User: The target is a simian galectin.

Target sequence: VPYKLPVSLSVGSCVIIKGTPIDSSINEPQLQVDFYTEMNEDSEIAFHLRVHLGRRVVMNSREFGIWMLEENLHYVPFEDGKPFDLRIYVCHNEYEVKVNGEYIYAFVHRIPPSYVKMIQVWRDVSLDSVLVNNGRR

Starting minibinder: MSRKLAGMTPEERIADNRRRVIAEFLAQATDEQLEQLASKLLKSPKKRRKFAQFVRELRADDDFEASFERKLAHLGEVAAEYFARTGQ

Predicted starting complex, target first:
């Protein structure tokens, strides 16, 4: 990490992220996933997911260089030192987020998923894999 | 969500949601967030101050739905200036 993956998303795609949160010991551990509309980090973010372990999951978009309306989930199914399986399904109207097989949130699309060109995963995480499956299961 | 959702294409639904998100952002934005947005979308300090004042006045309006329509008309003008500058 940071790990960057060029992608092409459409309805039916699933982004699969497997890793283990690691304790940074200085600050609360965090995990972040960003869906960028260009191959650079200054581009718009169609879907931002930031996990504050033990506290909350924050989701948002960044448009016009500005963070938009924040959506918060106060259920955090990530534990320090425990492997996770994070799946983000691209549906018609939303990203469906599942962690370890459990549906946890639906983030209604703000930017068409077809505009997403790159996924970045970073912060306090040891990654096993990041991949995109282009068929909904 | 709009009662007309069933008659929209997927692209129209996404655009409608983007409008709603921007409107809710403007309704809740701090003065600092409004200045940040104005500075990204408008180059003139005079225009930035006018936009921020306009949004504050709309937020103070008891009839939010009427204020929402006015905000959208103004955002359309701001977006047109932005896209002309960026080639969009």
């Amino acid at each position: 990490v940071p790990y960057k993956l060029p992608v092409s998303l459409s309805v039916g795609s699933c982004v699969i992220i497997k890793g283990t949160p690691i304790d940074s010991s200085i600050n609360e551990p965090q995990l972040q996933v960003d869906f960028y509309t260009e191959m650079n980090e200054d581009s718009e973010i169609a879907f931002h997911l930031r996990v504050h372990l033990g506290r909350r999951v924050v989701m948002n978009s960044r448009e016009f260089g500005i963070w938009m309306l924040e959506e918060n989930l106060h259920y955090v199914p990530f534990e320090d030192g425990k492997p996770f399986d994070l799946r983000i399904y691209v549906c018609h109207n939303e990203y469906e987020v599942k962690v370890n097989g459990e549906y946890i949130y639906a983030f209604v699309h703000r930017i068409p998923p077809s505009y997403v060109k790159m996924i970045q995963v970073w912060r306090d995480v040891s990654l096993d894999s990041v991949l995109v499956n282009n068929g909904r299961r | 969500m709009s009662r007309k959702l069933a008659g929209m294409t997927p692209e129209e639904r996404i655009a409608d949601n983007r409008r709603r998100v921007i409107a809710e952002f403007l309704a809740q934005a701090t003065d600092e967030q409004l200045e940040q947005l104005a500075s990204k979308l408008l180059k003139s300090p005079k225009k930035r101050r006018k936009f921020a004042q306009f949004v504050r006045e709309l937020r103070a309006d008891d009839d939010f739905e009427a204020s929402f329509e006015r905000k959208l008309a103004h955002l359309g003008e701001v977006a047109a200036e932005y896209f002309a500058r960026t080639g969009q």

All structures and binding changes here are computed predictions, not observations.

Judge the mutant with R13Y, N17H, L37V and K40Y: does predicted binding drop?

Expert: Yes, it drops sharply. In the starting design, binder Asn17 hydrogen-bonds to the backbone of target His109, while binder Leu37 and Lys40 rest against target Phe64 and Ile66. The mutant cannot be placed reliably, so its own contacts are unknown.

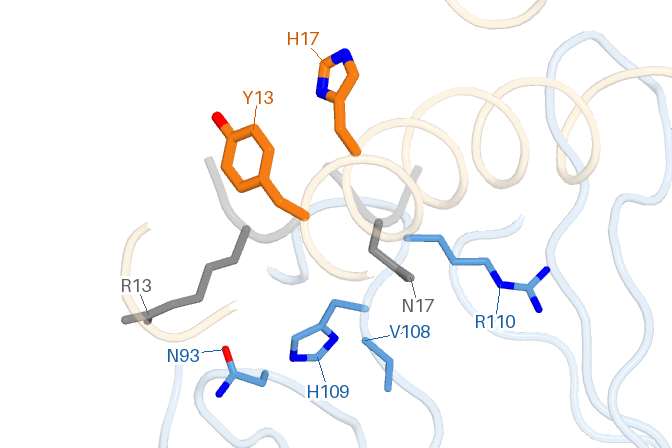
N17H and R13Y overlaid on the earlier pose near target Asn93 and His109, with old side chains gray, new ones orange and target residues blue. Only one of the repeated predictions is pictured each time, with dashes for its possible hydrogen bonds; the text follows the consensus of the predictions, so the two can differ.

User: Tell me what R18D, I22L, Q28N and Q36I do to predicted affinity.

Expert: They lower it, and the pose becomes uncertain. Binder Arg18 forms salt bridges with target Glu44 and Glu63, which an aspartate might repel. The binder's Ile22 and Gln36, against target Phe64 and Ile66, change too, so the cause stays open.

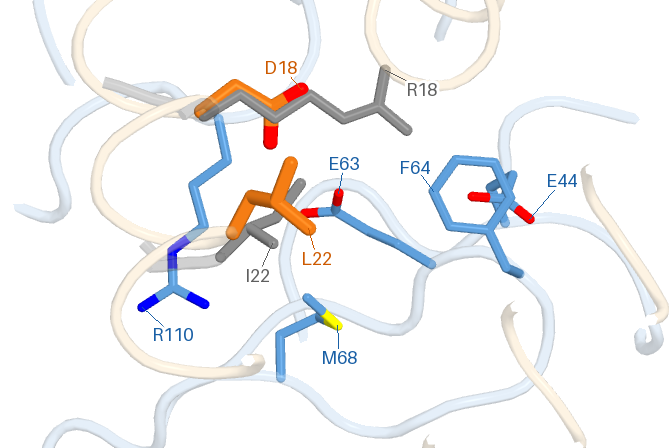
R18D and I22L near target Glu44, Glu63 and Phe64.

User: True or false: I14M with E24Q would cost binding in the model.

Expert: True, much is lost, and no dependable pose emerges. Binder Ile14 nestles against the target stretch from His109 to Pro112, and binder Glu24 against target Leu69. Long, flexible methionine may fit that stretch less well than branched isoleucine.

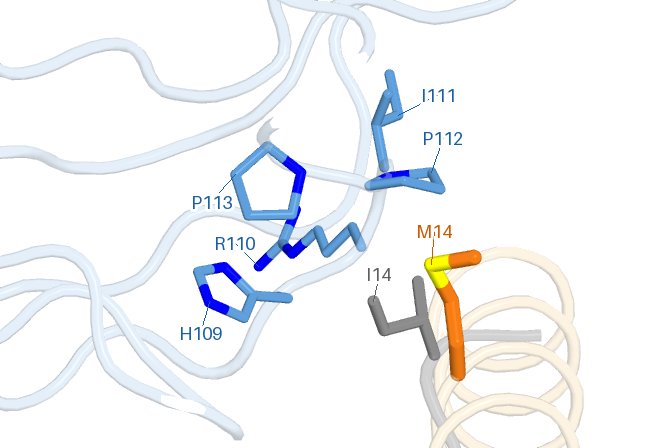
I14M overlaid on the earlier pose beside target His109 to Pro113.

User: Choose one label for the predicted effect of E24A with F64P: beneficial, detrimental or neutral.

Expert: Neutral, so the starting design stays. Binder Ala24 only grazes target Leu69, suggesting that the glutamate's fuller contact is dispensable. The binder's own position 64 makes no lasting target contact either way.

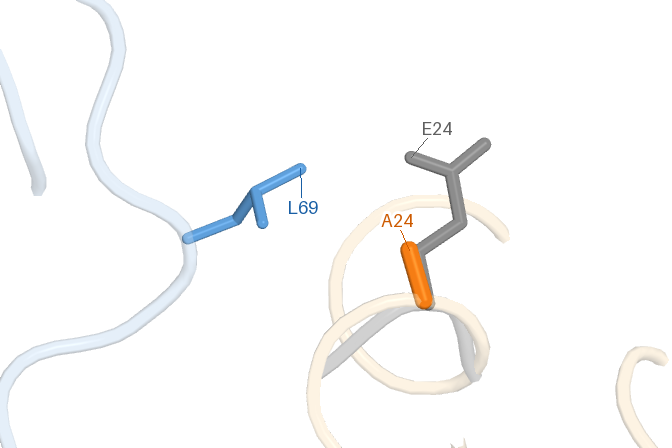
E24A beside target Leu69.

User: Does the mutant with R13I, I14L, E24D and F25V enhance modelled binding?

Expert: No, it greatly reduces it, leaving the placement unclear. Binder Phe25 covers target Ile66 and Met68, which valine may be too short to reach. Leucine also reshapes binder position 14, so neither can be singled out.

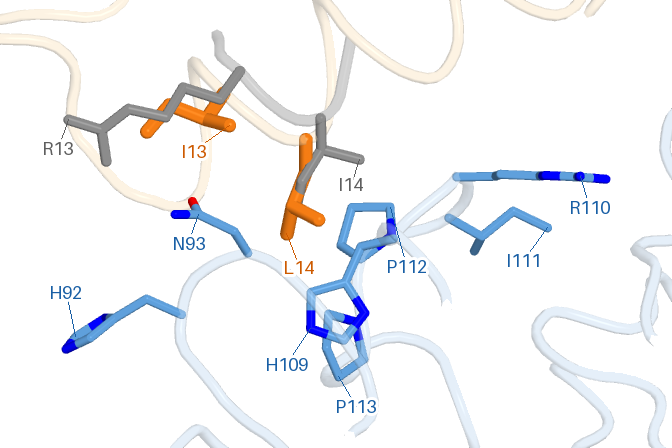
I14L and R13I near target Asn93 and His109 to Pro113.

User: Judge N17D with R18W: is binding expected to drop?

Expert: Yes, steeply, with no trustworthy pose. Tryptophan cannot keep binder Arg18's salt bridges, and aspartate lacks the side-chain amide that binder Asn17 probably offers to the target's His109 backbone.

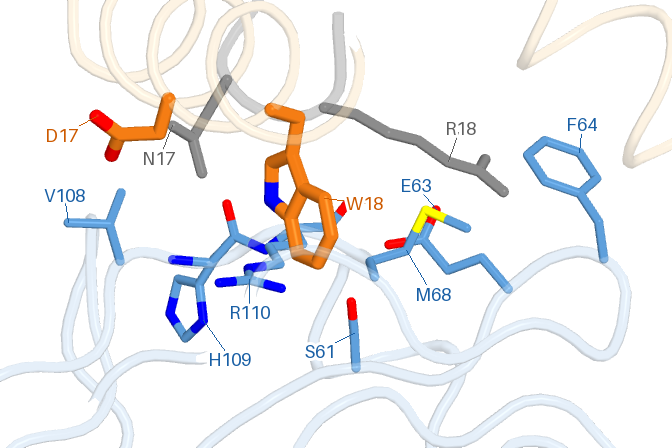
R18W and N17D overlaid on the earlier pose near target Glu63, Phe64 and His109.

User: What do R18N and Q36E do to computed affinity?

Expert: They raise it greatly, making this the best design so far. Binder Asn18 trades the salt bridges for a hydrogen bond to target Glu63 and contact with target Arg110. Binder Glu36 still meets target Ile66. The binder's Lys47, Lys50 and Phe51 close around target Phe64 as its Leu41 lets go. Better enclosure of that ring may explain the gain, though neither substitution is tested alone.

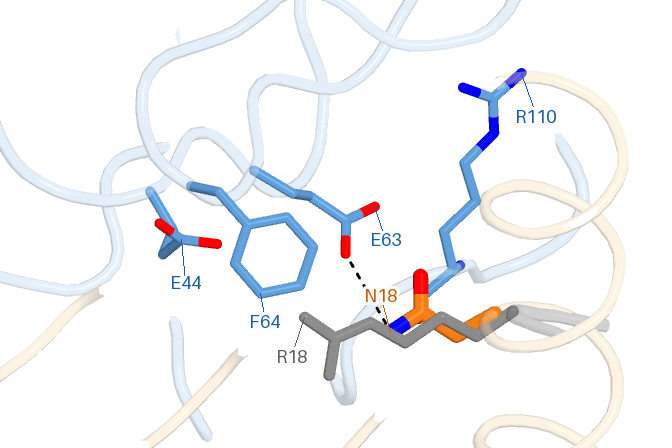
R18N among target Glu44, Glu63, Phe64 and Arg110.

User: True or false: adding R13Q, E24A, K47N and L58A would cost predicted binding.

Expert: False; it gains binding and becomes the best design so far. Where binder Lys47 lay against target Phe64 and Gly65, Asn47 hydrogen-bonds to the Phe64 backbone, a plausible contributor. Binder Gln13 brushes target His92 and Asn93, binder Ala24 stays against target Leu69, and binder Ala58 is off the interface. The binder's Phe25 also reaches target Leu69, and its Lys50 target Glu44.

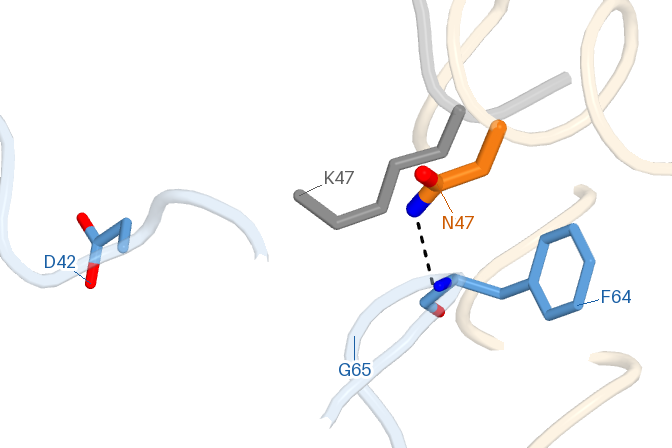
K47N near target Asp42, Phe64 and Gly65.

User: Label I14Q with L37V as predicted: beneficial, detrimental or neutral?

Expert: Strongly detrimental. Binder position 14 loses the target's whole His109 to Pro112 stretch, and binder position 37 loses target Phe64 and Ile66. Polar glutamine and shorter valine seem poor replacements for those snug hydrophobic side chains.

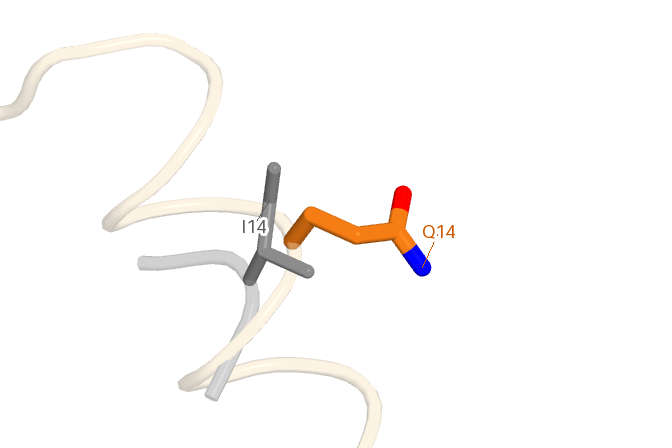
I14Q, with the earlier binder overlaid on the new pose.

User: Do P10V, E11D, F25I and F51L enhance binding in the prediction?

Expert: No, they reduce it substantially. Binder Ile25 keeps target Met68 but gives up Ile66 and Leu69, and binder Leu51 only skims target Phe64. Binder Asn47's hydrogen bond also goes. Binder Val10 retains target His92, while binder Asp11 loses only a faint contact, so the missing aromatic rings are the likelier cause.

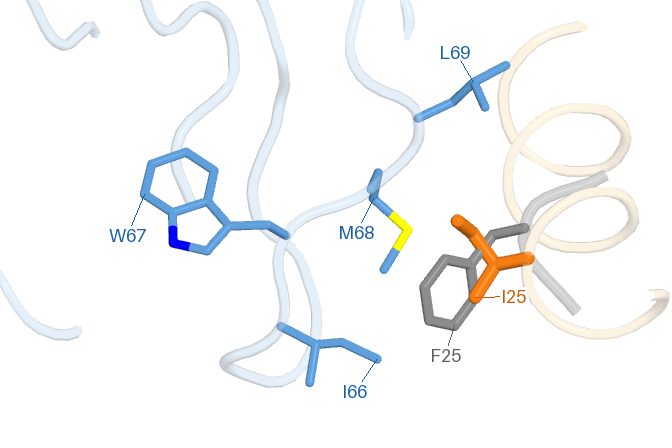
F25I beside target Ile66, Met68 and Leu69.

User: Judge E36Q with N47D: does modelled binding fall?

Expert: Yes, a long way. Binder Gln36 still touches target Ile66, but binder Asp47 leaves target Phe64, and the salt bridge from binder Lys50 to target Glu44 disappears. Aspartate cannot donate a side-chain hydrogen bond as asparagine does, which may matter here.

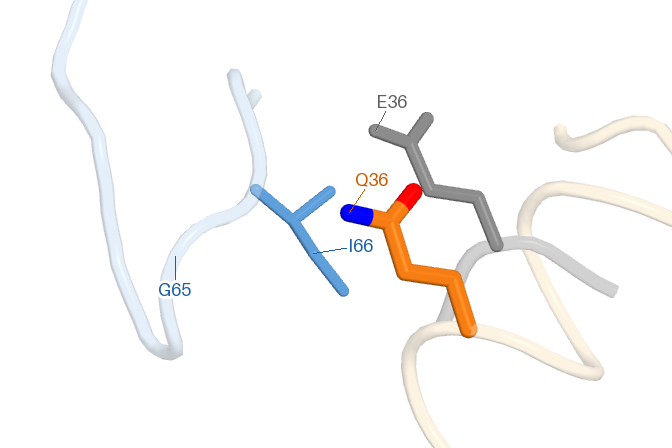
E36Q near target Gly65 and Ile66.

User: Tell me how N18R, A24E, S67A and H74E affect predicted affinity.

Expert: They lower it. Binder Arg18 regains its salt bridges, yet the binder's Pro10, Ile22 and Phe25 lose target His92, Phe64 and Leu69, respectively. The longer arginine may shift how the first helix sits. Binder Glu24 keeps target Leu69, and the other two substitutions lie off the interface.

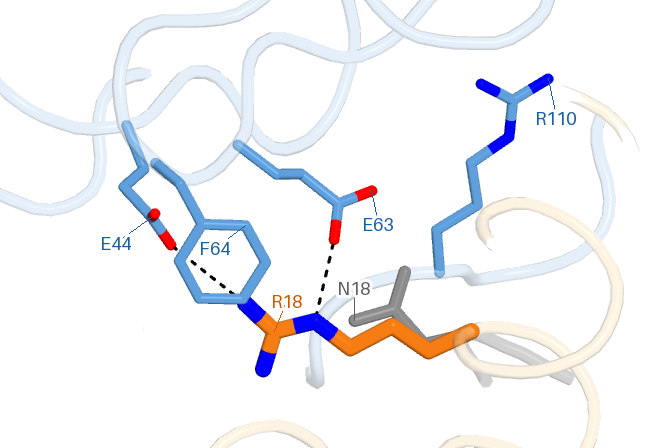
N18R among target Glu44, Glu63, Phe64 and Arg110.

User: True or false: Q13R with N47D is expected to cost binding.

Expert: True, binding is lost, even though binder Arg13 gains a hydrogen bond to target Asn93. Binder Asp47 touches target Phe64 without the backbone hydrogen bond and sits near the like-charged target Glu44. Both Asp47 mutants decline, suggesting that an acid is unwelcome there.

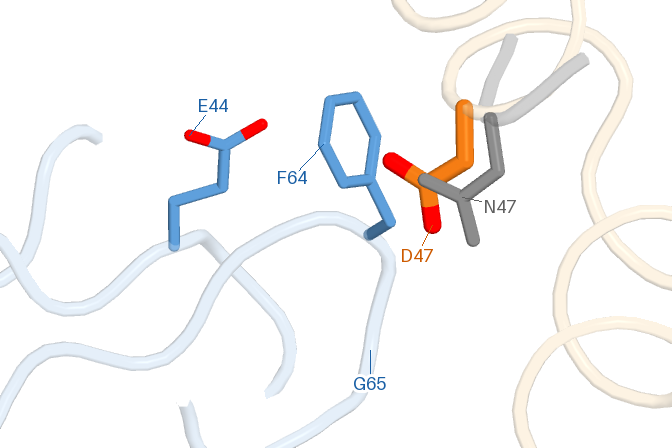
N47D near target Glu44, Phe64 and Gly65.

User: Is E11Y with A24V predicted to be beneficial, detrimental or neutral?

Expert: Neutral, so it is not kept. Binder Tyr11 leans on target Pro112, where glutamate only brushed target Ser114, and binder Val24 keeps target Leu69. The extra bulk apparently adds little.

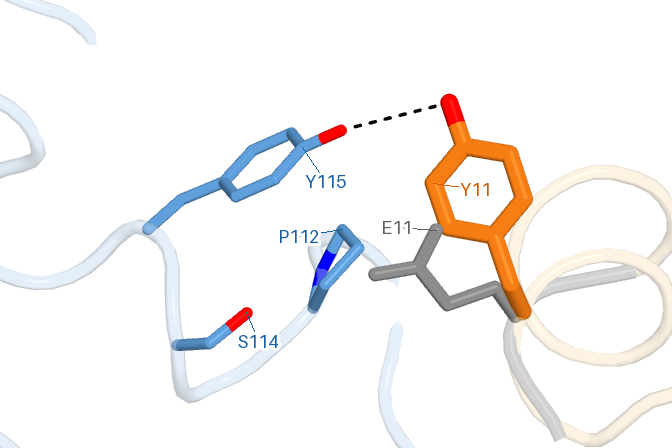
E11Y near target Pro112, Ser114 and Tyr115.

User: Does I22M with K40R enhance computed binding?

Expert: No, it reduces it. Binder Met22 adds target Met68 to its Phe64 contact, and binder Arg40 hydrogen-bonds to the backbone of target Gly65, which lysine only grazed. However, the binder's Pro10 and Lys50 lose close contact with target His92 and Glu44. The contacts don't clearly explain the net loss.

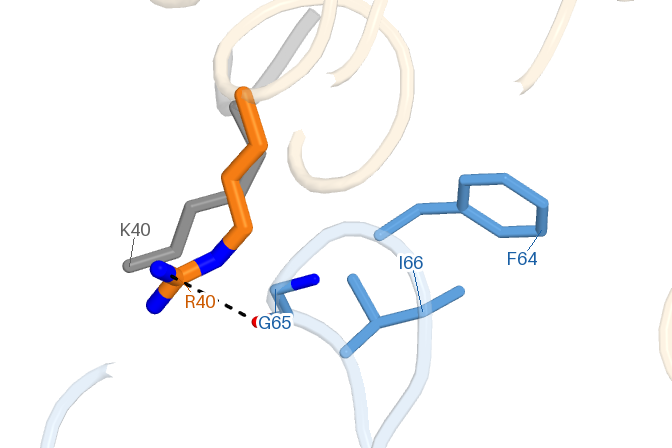
K40R beside target Phe64, Gly65 and Ile66.

User: Judge K40H with N47W: does predicted binding drop?

Expert: No, it holds steady, and the best design so far stays. Binder Trp47 lies against target Phe64 and Gly65 without asparagine's hydrogen bond. Binder His40 now bonds to the Phe64 backbone, perhaps compensating.

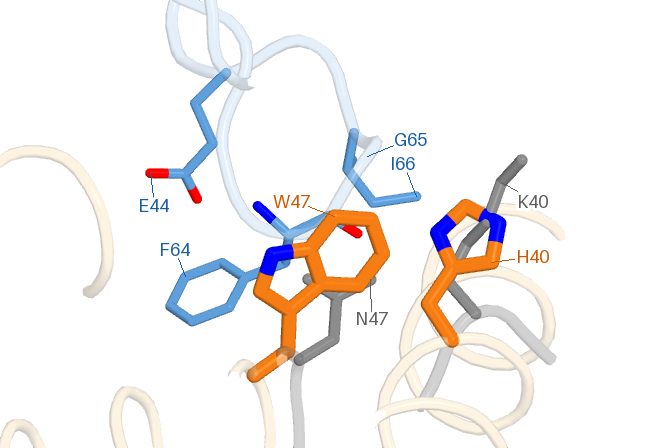
K40H and N47W near target Phe64, Gly65 and Ile66.

User: What do N18R and F83L do to modelled affinity?

Expert: They lower it. Binder position 83 is off the interface. Binder Arg18 again pairs with target Glu44 and Glu63, and the binder's Pro10, Ile22 and Phe25 again lose contacts. The repeat suggests that asparagine suits this spot better, despite arginine's complementary charge.

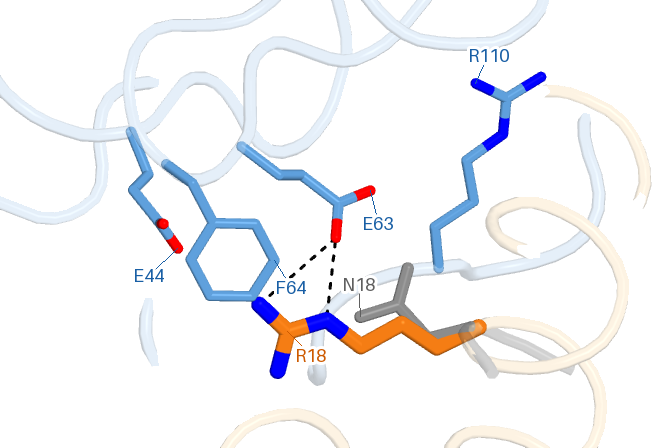
N18R beside target Glu44, Glu63, Phe64 and Arg110.

User: Which design is best overall, and what does this target want?

Expert: The best carries R13Q, R18N, E24A, Q36E, K47N and L58A. It is predicted to bind far better than the start, with a confidently modelled interface.

Final sequence: MSRKLAGMTPEEQIADNNRRVIAAFLAQATDEQLEELASKLLKSPKNRRKFAQFVREARADDDFEASFERKLAHLGEVAAEYFARTGQ

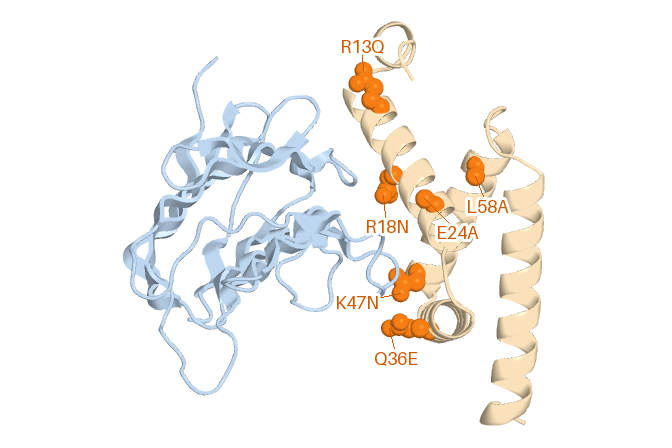
The final complex, with the target pale blue, the binder pale orange and substituted side chains as orange spheres.

The predictions favor hydrophobic cover of the target's loops. Binder Ile14 fits against target His109 to Pro112, and binder Phe25 spans target Ile66, Met68 and Leu69, with binder Val21 alongside. The binder's Ile22, Leu37 and Phe51 surround target Phe64.

For polar contacts they favor asparagines at binder positions 17, 18 and 47, bonding respectively to the target's His109 backbone, Glu63 and Phe64 backbone. Binder Lys50 pairs with target Glu44, and binder Glu36 rests on target Ile66. Binder positions 11 and 24 appear tolerant.

They disfavor aspartate at binder position 47, a return to arginine at 18, replacing Ile14, and smaller side chains at 25, 37 or 51. Every mutant combines substitutions, so these preferences for single positions remain inferences.